# Binder design notebook: DUF4123 domain-containing protein from Vibrio scophthalmi

The target is a DUF4123 domain-containing protein from Vibrio scophthalmi, and the binder is a 65-residue minibinder. Every structure and binding outcome below was computed, not measured.

Target sequence: MKNDPAYLLVLDALRVPEAKQICGQESIEYSLLYSNTDWAAQLANSPICIKLSLHDAVHLKWVTEKVWASSGVIFEYENQVERERALGILPRNITIMGEDDRMLFLRFYSPKTLIDLAEHAEQDPIDYLLGHATTIHISPLYWDSCGFERINKTASNRFVEQCLFPTSLIEALMQ

Starting binder sequence: MKKIRIISSSKEARQEWRNFKQLLKNISERIDKKAFQLFFDDLPGAISFAELTELLKELIEEERR

Predicted structure:
Amino acid sequence: MKNDPAYLLVLDALRVPEAKQICGQESIEYSLLYSNTDWAAQLANSPICIKLSLHDAVHLKWVTEKVWASSGVIFEYENQVERERALGILPRNITIMGEDDRMLFLRFYSPKTLIDLAEHAEQDPIDYLLGHATTIHISPLYWDSCGFERINKTASNRFVEQCLFPTSLIEALMQ
Amino acid sequence: MKKIRIISSSKEARQEWRNFKQLLKNISERIDKKAFQLFFDDLPGAISFAELTELLKELIEEERR
């Protein structure tokens, strides 16, 4: 319980408009990714961060329904305390900085983006995006032919405070 | 999405970000949610705010037709 892993499903609610209603009906807590950020004018269109329990209604949809599976990824934390800390850090992933001084919008909750990242990135950008998470999970329905089910941090206690993304990585993600 | 790489100084990059934020504030309630969903689905995993601004302006013009 206190020492059990904790999970956060970061989900594109524009693609899955029923997700907020299901969370309410099932008493599953969620927050808005854009809350208290420069994106707050877009709260109605915000991705949501769902405090997921394994085998709850949203977890089951994420593993069984293609639209849910392609619309979000699960961040795993060592425990609930780390998940709570992560809610304040996660919005930093929306806007990344390039080594070439570009500011970029990153759809880090998209499985396609994370697969491209896993294929092209050195570990520092990965550990930066993970923040306090130890692992990011991609739905098995999304990865039925590939092998990338997980993206792991270098070490569970590592925290990268700032990262300039290499130009070559940015160019790969812009494809 | 075009192959043109936009390279900006730090000053230009921050102005591009500010311009985008103002565009978002001025138009957010006028675009249909389904149109926004499709727009974001077509984006690459990363995109500069200068390019995103131009694509969003194009979406606004299409929605006004």
């Amino acid at each position: 319980m206190k020492n059990d892993p904790a999970y956060l499903l970061v989900l594109d609610a524009l693609r899955v408009p029923e997700a907020k209603q299901i969370c309410g009906q099932e008493s599953i807590e969620y927050s808005l990714l854009y809350s208290n950020t420069d994106w707050a004018a877009q709260l109605a269109n915000s991705p949501i961060c769902i405090k997921l329990s394994l085998h709850d209604a949203v977890h089951l949809k994420w593993v069984t329904e293609k639209v849910w599976a392609s619309s979000g990824v699960i961040f795993e934390y060592e425990n609930q305390v780390e998940r709570e800390r992560a809610l304040g850090i996660l919005p930093r992933n929306i806007t990344i900085m390039g080594e070439d001084d570009r500011m970029l919008f990153l759809r880090f909750y998209s499985p396609k983006t994370l697969i491209d990242l896993a294929e092209h990135a050195e570990q520092d950008p990965i550990d930066y995006l993970l923040g306090h998470a130890t692992t990011i999970h991609i739905s098995p329905l999304y990865w039925d032919s590939c092998g990338f089910e997980r993206i792991n941090k270098t070490a569970s206690n590592r925290f990268v405070e700032q990262c300039l993304f290499p130009t070559s990585l940015i160019e790969a993600l812009m494809q | 999405m075009k192959k043109i790489r936009i390279i900006s100084s730090s000053k230009e990059a921050r102005q591009e970000w500010r311009n985008f934020k103002q565009l978002l504030k001025n138009i957010s309630e006028r675009i249909d949610k389904k149109a926004f969903q499709l727009f974001f689905d077509d984006l690459p995993g990363a995109i500069s705010f200068a390019e995103l601004t131009e694509l969003l302006k194009e979406l606004i013009e299409e929605e006004r037709r």

## Step 1: Arg5 to Lys, Ile6 to Asp, Phe40 to Thr, Phe49 to Ser

In the template, Arg5 on binder helix 1 formed a salt bridge with target Glu171, while neighboring Ile6 only grazed Arg102. Phe40 on helix 3 lay against Phe105, and its backbone hydrogen-bonded to Arg107. Phe49, at the start of helix 4, covered Trp39, Thr95, Met103, Leu104 and Phe105. One would expect the quadruple variant to bind the target much more weakly than the template, which was kept. The model gave no dependable placement, so no new contacts can be read. Losing two aromatic side chains from a greasy surface probably contributed, but the four mutations were not separated.

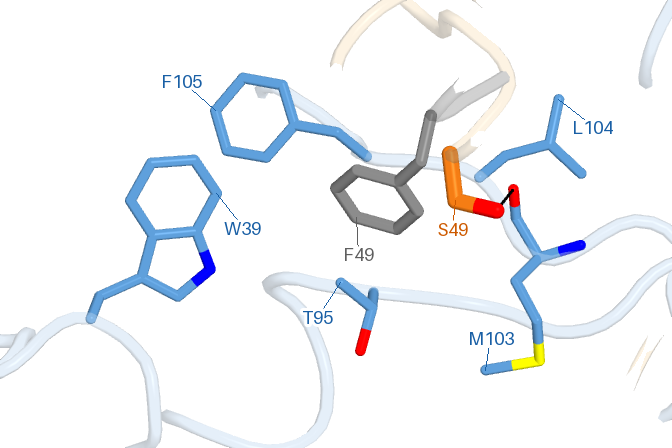
Close-up of Phe49 to Ser, with the old side chain in gray, the new one in orange and target residues Trp39, Thr95, Met103, Leu104 and Phe105 in blue. Here and below, any dashes link polar atoms that lie close in one sampled model; the text follows the consensus of the predictions, so the two can differ.

## Step 2: Lys21 to Arg, Ser28 to Lys, Phe40 to Tyr, Phe49 to Glu

Lys21 on helix 2 formed a salt bridge with target Asp38, and Ser28, farther along that helix, had no lasting contact. Phe40 and Phe49 held the hydrophobic positions described above. Predicted affinity: a large decline from the template, which stayed unchanged. Again the pose was too uncertain to show what the new residues did. Arg21 kept the positive charge and Tyr40 the aromatic ring, so the likeliest problem is Glu49, which would put a charge among hydrophobic target residues. That remains an inference from a grouped change.

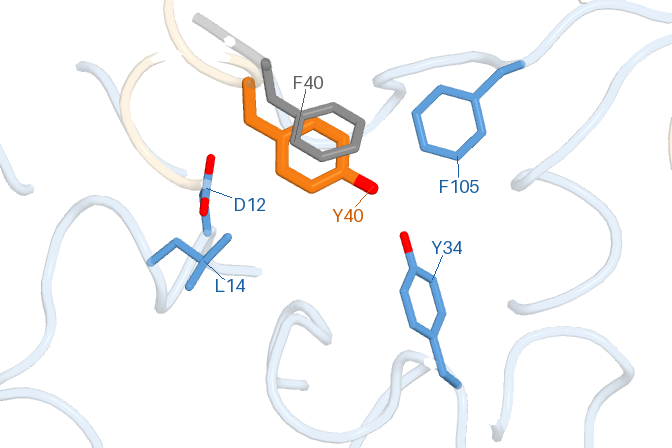
Close-up of Phe40 to Tyr, with target residues Asp12, Leu14, Tyr34 and Phe105.

## Step 3: Leu24 to Val

Leu24 sits on helix 2, where its side chain rested against target Trp39 and Gln42. This mutation was made alone. Binding to the target was examined by prediction, and the result was a plain loss relative to the template, so Leu24 stayed. Val24 still met Gln42, and its backbone hydrogen-bonded there, but the Trp39 contact disappeared. Elsewhere, Lys21 lost its salt bridge with Asp38, and Lys33 its hydrogen bond to the backbone of Ala44. The shorter side chain probably reaches Trp39 less well.

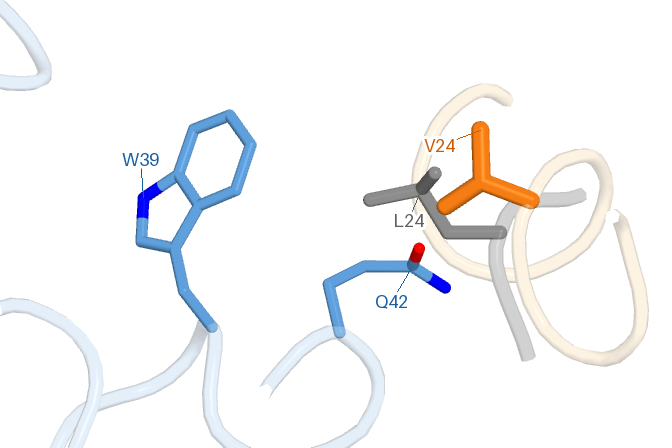
Close-up of Leu24 to Val, with target residues Trp39 and Gln42.

## Step 4: Gln37 to Lys

Gln37, on helix 3, lay against target Leu14 and Arg15. This was another single mutation. The variant would be expected to bind far more weakly than the template, so Gln37 was retained. Lys37 touched the same two residues, yet binder Asp41 lost its contact with Arg15 and its salt bridge with Arg107. A likely reason is charge: lysine brings a second positive group up to Arg15, where glutamine was neutral.

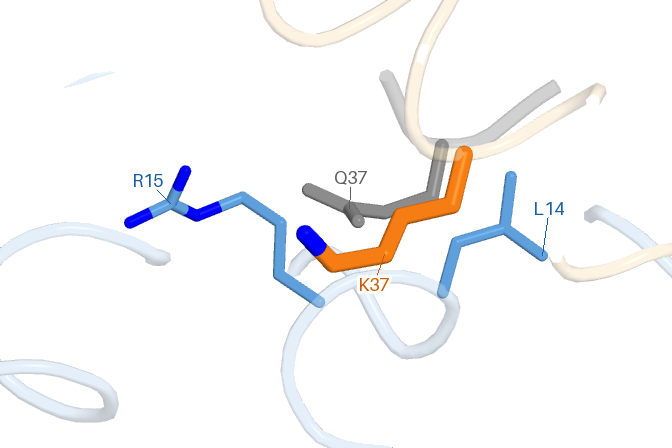
Close-up of Gln37 to Lys, with target residues Leu14 and Arg15.

## Step 5: Phe40 to Gln, Pro44 to Ile, Ser48 to Pro

Phe40 faced target Phe105, Pro44 in the following loop rested on Met174, and Ser48 on strand 1 made only slight contact with Met103 and Leu104. Predicted affinity for the triple variant: a steep decline from the template, which was not altered. Gln40 turned to Leu14, Ile44 merely brushed Arg107, and Pro48 met Arg102, Leu104 and Met174. Binder Phe36 gained Trp39 and Gln42, but Lys33 lost its hydrogen bond to Ala44. Replacing an aromatic residue beside Phe105 with a polar one may explain part of the drop; the grouping hides how much.

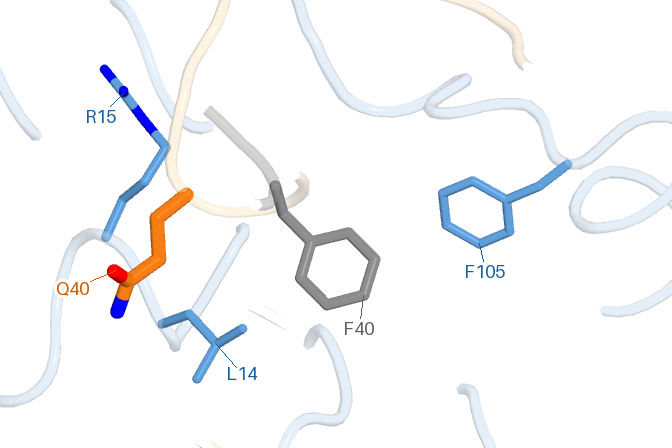
Close-up of Phe40 to Gln, with target residues Leu14, Arg15 and Phe105.

## Step 6: Arg14 to Lys, Lys33 to Arg, Pro44 to Gly

Arg14 on helix 2 lightly touched target Met103. Lys33 on helix 3 lay along Leu14, and its side chain hydrogen-bonded to the backbone of Ala44. Pro44 covered Met174. Binding was again judged by prediction, and the result was a large loss relative to the template, which therefore stood. Lys14 behaved like Arg14, while Arg33 kept Leu14 but moved its hydrogen bond to the backbone of Ala13. Gly44 made only faint contacts, and binder Leu43 came away from Phe105. Glycine offers less hydrophobic surface than proline, a plausible but unisolated cause.

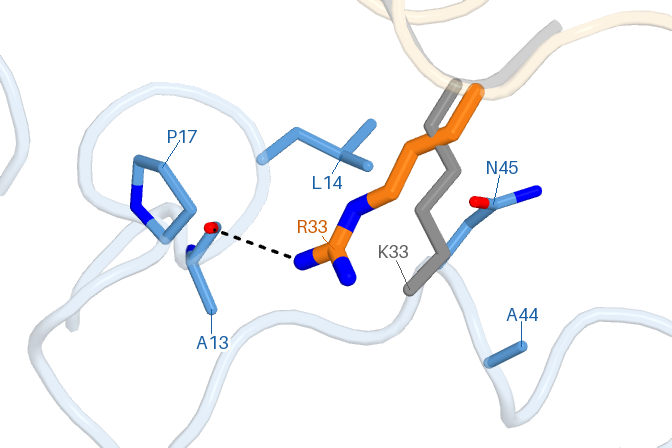
Close-up of Lys33 to Arg, with target residues Ala13, Leu14, Pro17, Ala44 and Asn45.

## Step 7: Phe20 to Pro, Ser28 to Lys, Ala46 to Asn, Phe49 to Ile

Phe20 on helix 2 rested against target Trp39. Ala46 on strand 1 touched Leu173 and paired with it backbone to backbone. Ser28 was idle, and Phe49 filled its hydrophobic patch. One would expect this variant to bind much less tightly than the template, which was left alone. No trustworthy pose emerged. Proline tends to disrupt helices, so Pro20 is a reasonable suspect, though the four mutations came together.

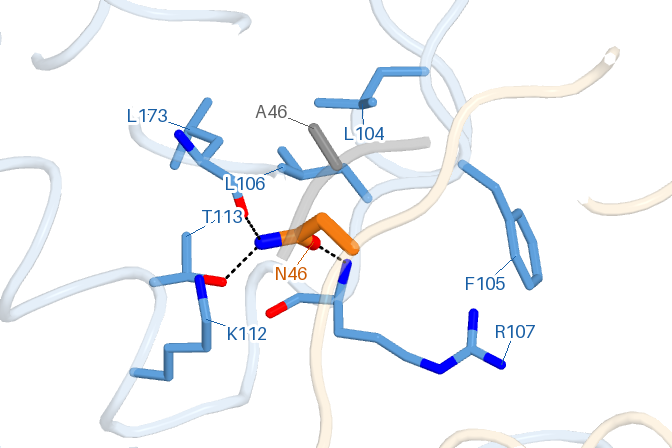
Close-up of Ala46 to Asn, with target residues Leu104, Phe105, Leu106, Arg107, Lys112, Thr113 and Leu173.

## Step 8: Lys33 to Arg, Gly45 to Tyr, Leu52 to Glu

Lys33 held Leu14 and the backbone of Ala44. Gly45, in the loop before strand 1, shared backbone hydrogen bonds with target Arg107 and Leu173. Leu52 on helix 4 lay against Phe105. Predicted affinity: far below that of the template, which remained in place. The new contacts could not be placed reliably. Glu52 would set a charge beside hydrophobic Phe105, which may have hurt, but the separate contributions are unknown.

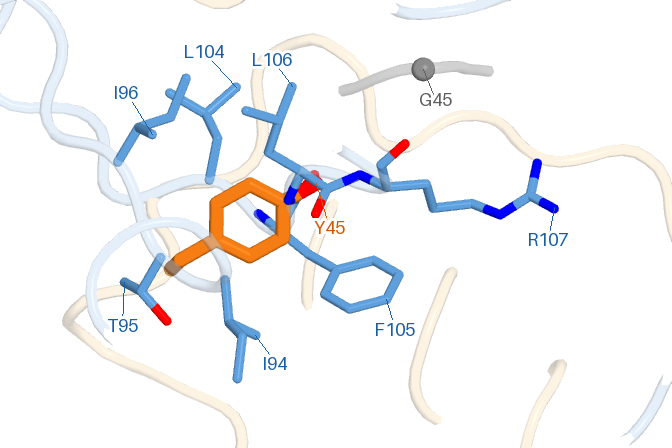
Close-up of Gly45 to Tyr, the variant laid onto the earlier design's pose, with target residues Ile94, Thr95, Ile96, Leu104, Phe105, Leu106 and Arg107.

## Step 9: Ala13 to Lys, Pro44 to Tyr, Gly45 to Met, Phe49 to Ile

Ala13, near the start of helix 2, skimmed target Asp101, Arg102 and Met103. Pro44, Gly45 and Phe49 made the Met174, backbone and hydrophobic contacts already described. Computed binding showed a large loss relative to the template, and none of the four mutations was kept. Lys13 reached Asp101 and Met103, and Tyr44 moved to Gln175. Met45 kept its backbone bond to Arg107 but not the one to Leu173. Ile49 retained most of its patch without Trp39. Asp41 also lost its salt bridge with Arg107. These contacts do not reveal which change mattered most.

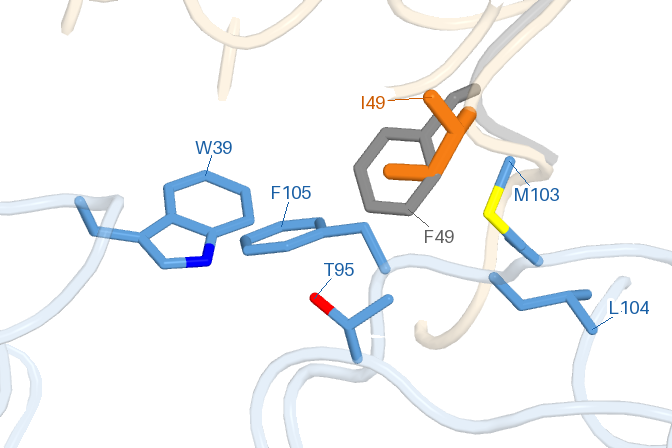
Close-up of Phe49 to Ile, with target residues Trp39, Thr95, Met103, Leu104 and Phe105.

## Step 10: Ala13 to Phe, Gln37 to Thr, Asp41 to Glu

Ala13 made only light contact, and Gln37 covered target Leu14 and Arg15. Asp41 on helix 3 formed salt bridges with Arg15 and Arg107, despite sitting near like-charged Asp12. The variant would be expected to bind far more weakly than the template, which did not change. No firm pose was obtained. Glu41 preserves the charge, so charge loss there cannot be the explanation, and the contacts leave the cause open.

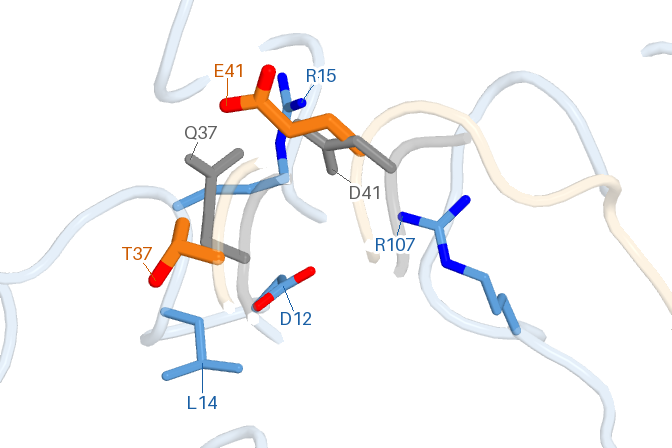
Close-up of Asp41 to Glu and Gln37 to Thr, with target residues Asp12, Leu14, Arg15 and Arg107.

## Step 11: Phe36 to Ala, Pro44 to Ile, Ser48 to Leu, Phe49 to Met

Phe36 on helix 3 lightly met target Leu14, Gln42 and Asn45, and Ser48 had only slight contacts. Pro44 rested on Met174, and Phe49 on its broad hydrophobic patch. Predicted affinity: a large decline from the template, which was preserved. The variant's placement was too uncertain to interpret. Two aromatic rings were lost together, which may have mattered, but no single mutation can be blamed.

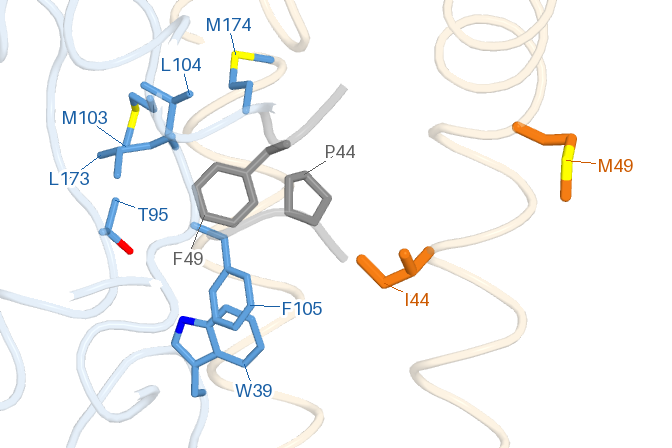
Close-up of Phe49 to Met and Pro44 to Ile, the variant laid onto the earlier design's pose, with target residues Trp39, Thr95, Met103, Leu104, Phe105, Leu173 and Met174.

## Step 12: Asp41 to Tyr, Gly45 to Leu, Ser48 to Val, Phe49 to Trp

Asp41 bridged target Arg15 and Arg107, Gly45 paired with Arg107 and Leu173 through its backbone, Ser48 did little, and Phe49 covered the hydrophobic patch. Modelled binding came out as a large loss relative to the template, which carried on unchanged. No new contact could be assigned with confidence. Tyr41 removes the negative charge that faced two arginines, a likely but untested contributor.

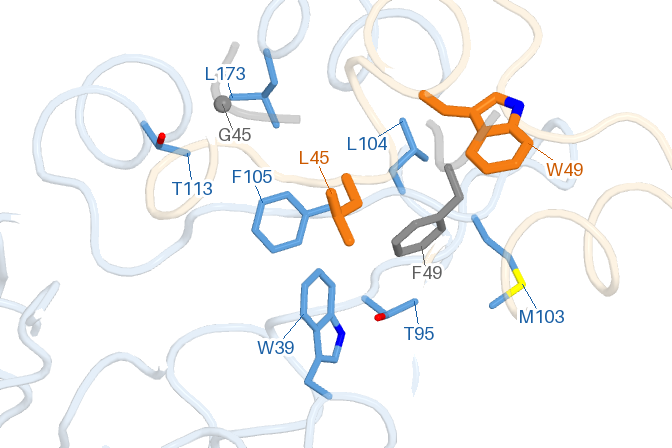
Close-up of Phe49 to Trp and Gly45 to Leu, the variant laid onto the earlier design's pose, with target residues Trp39, Thr95, Met103, Leu104, Phe105, Thr113 and Leu173.

## Step 13: Lys3 to His, Arg5 to Asp, Ser28 to Ala, Gln37 to Lys

Lys3 and Ser28 had no lasting target contact, whereas Arg5 held Glu171 and Gln37 lay on Leu14 and Arg15. One would expect the combination to bind much more weakly than the template, so all four were dropped. His3 remained idle, Ala28 gained Ala41, and Asp5 lost Glu171, as expected between two acids. Lys37 kept its neighbors while Asp41 again lost the Arg107 salt bridge. Lys37 alone had already been predicted to cause a large drop.

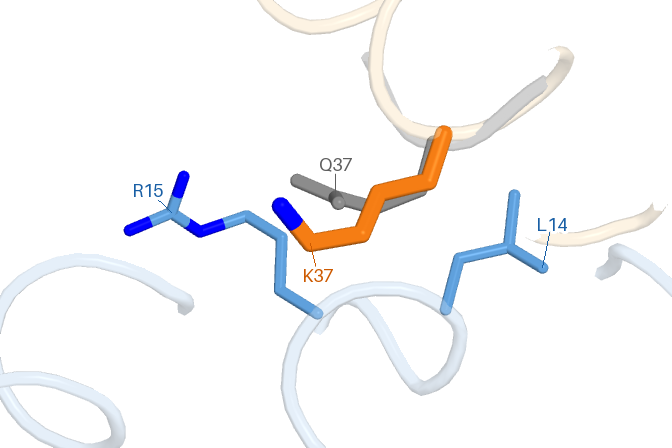
Close-up of Gln37 to Lys, with target residues Leu14 and Arg15.

## Step 14: Gly45 to Asp

Gly45 had no side chain to offer; its backbone bonded to target Arg107 and Leu173. This mutation was made alone. Predicted affinity: a plain improvement over the template, so Asp45 was carried forward. It kept the backbone bond to Arg107, added a salt bridge with that residue, and hydrogen-bonded to Ser110. The Leu173 bond was not retained. Nearby, Gln37 hydrogen-bonded to Asn45 and Phe40 reached Tyr34. The gain probably reflects a negative charge placed beside a positive one.

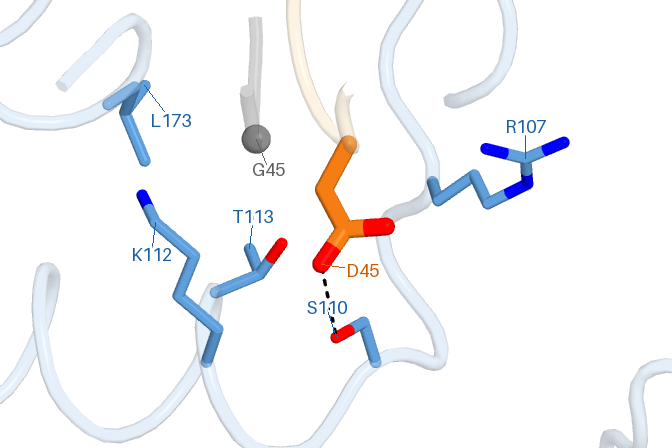
Close-up of Gly45 to Asp, with target residues Arg107, Ser110, Lys112, Thr113 and Leu173.

## Step 15: Ile47 to Met

Ile47 on strand 1 lay against target Phe105 and paired with it backbone to backbone. It was mutated alone in the Asp45 template. Binding was examined computationally, with a large loss relative to the template as the result; Ile47 was kept. No reliable pose was available. Both residues are hydrophobic, so polarity does not account for the drop, and the contacts offer no firm reason.

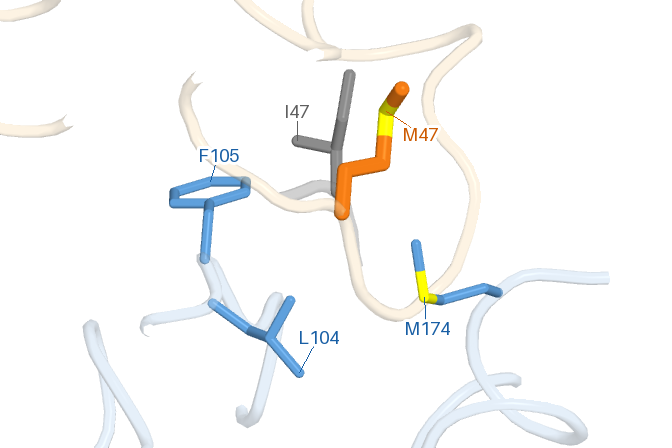
Close-up of Ile47 to Met, with target residues Leu104, Phe105 and Met174.

## Step 16: Ala13 to Thr, Trp17 to Tyr, Phe49 to Val

Ala13 only skimmed target Asp101 and Met103. Trp17 on helix 2 met Asp38, Trp39 and Met103, and Phe49 still covered its wide patch. The triple variant would be expected to bind more tightly than the template, so Thr13, Tyr17 and Val49 joined Asp45. Thr13 hydrogen-bonded to Asp101, including its backbone, and touched Met97. Tyr17 and Val49 both narrowed to Met103, with Val49 keeping its backbone bond there. Thr13's added polar group may have helped beside Asp101, but the three effects were not isolated.

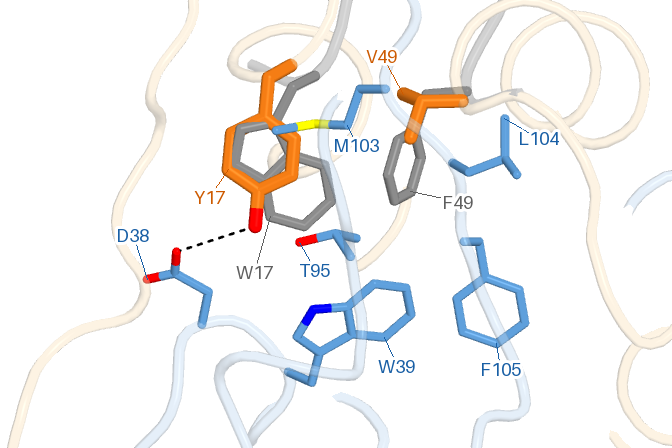
Close-up of Phe49 to Val and Trp17 to Tyr, with target residues Asp38, Trp39, Thr95, Met103, Leu104 and Phe105.

## Step 17: Lys2 to Tyr, Ile4 to Lys, Phe20 to Leu, Lys21 to Met

On helix 1, Lys2 brushed target Gly88 and Ile89, and Ile4 lay against Pro91 and Ile94. On helix 2, Phe20 touched Trp39, and Lys21 held its salt bridge with Asp38. Predicted affinity: a plain improvement over the template, and all four mutations were adopted. Tyr2 covered Pro91 and Arg92, while Lys4 had no lasting contact. Leu20 made only slight contact with Trp39, but Met21 lay against both Trp39 and Asp38. New hydrophobic contact from Tyr2 and Met21 plausibly outweighed the lost salt bridge, though the credit cannot be divided.

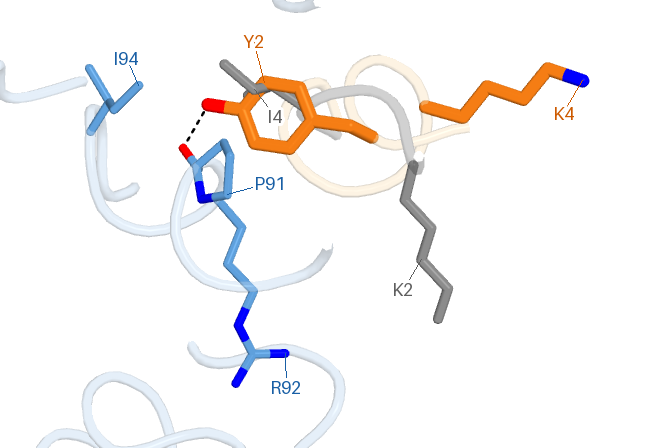
Close-up of Lys2 to Tyr and Ile4 to Lys, the old binder laid onto the new pose, with target residues Pro91, Arg92 and Ile94.

## The final design

The template after Step 17 was the best design overall, with a large predicted improvement over the start. It carries Tyr2, Lys4, Thr13, Tyr17, Leu20, Met21, Asp45 and Val49.

Final binder sequence: MYKKRIISSSKETRQEYRNLMQLLKNISERIDKKAFQLFFDDLPDAISVAELTELLKELIEEERR

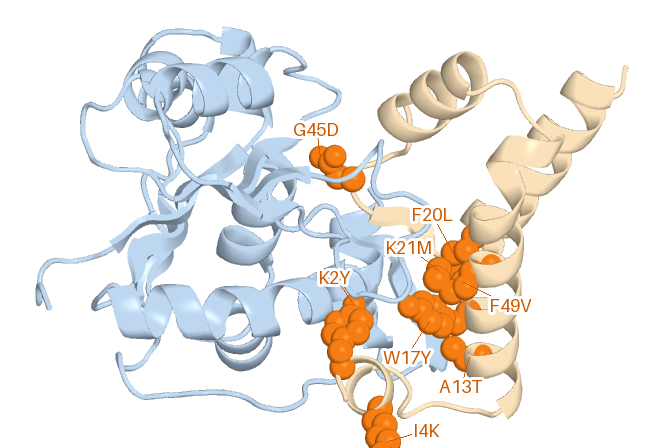
The whole final complex, with the target in pale blue, the binder in pale orange and the side chains that differ from the start as orange spheres.

## What this target wants from a binder

The predictions favor a hydrophobic core around target Phe105 and Met103, served by binder Phe40, Ile47, Val49 and Leu52. Ile47 looks exacting, since even Met was predicted to be much worse. Position 49 accepted Val alongside other changes; Ser and Glu appeared only in groups that fared badly, so polar or charged residues there are a risk, not a proven fault.

Around Trp39, the predictions favor Leu24 over the shorter Val, with Met21 as a hydrophobic neighbor. Near Asp101, Ser10 and Thr13 supply hydrogen bonds, and Tyr2 suits the surface at Pro91 and Arg92, although Thr13 and Tyr2 were tested only in company.

Charge matters at the arginines. Asp45, beside Arg107 and Ser110, has the clearest support because it was tested alone; the hydrophobic replacements Met and Leu, and the aromatic Tyr, occurred only in losing groups. Position 37 should stay neutral, as Gln, because Lys near Arg15 was predicted to cost much of the binding. Asp41 is best left alone, although its replacements were never isolated.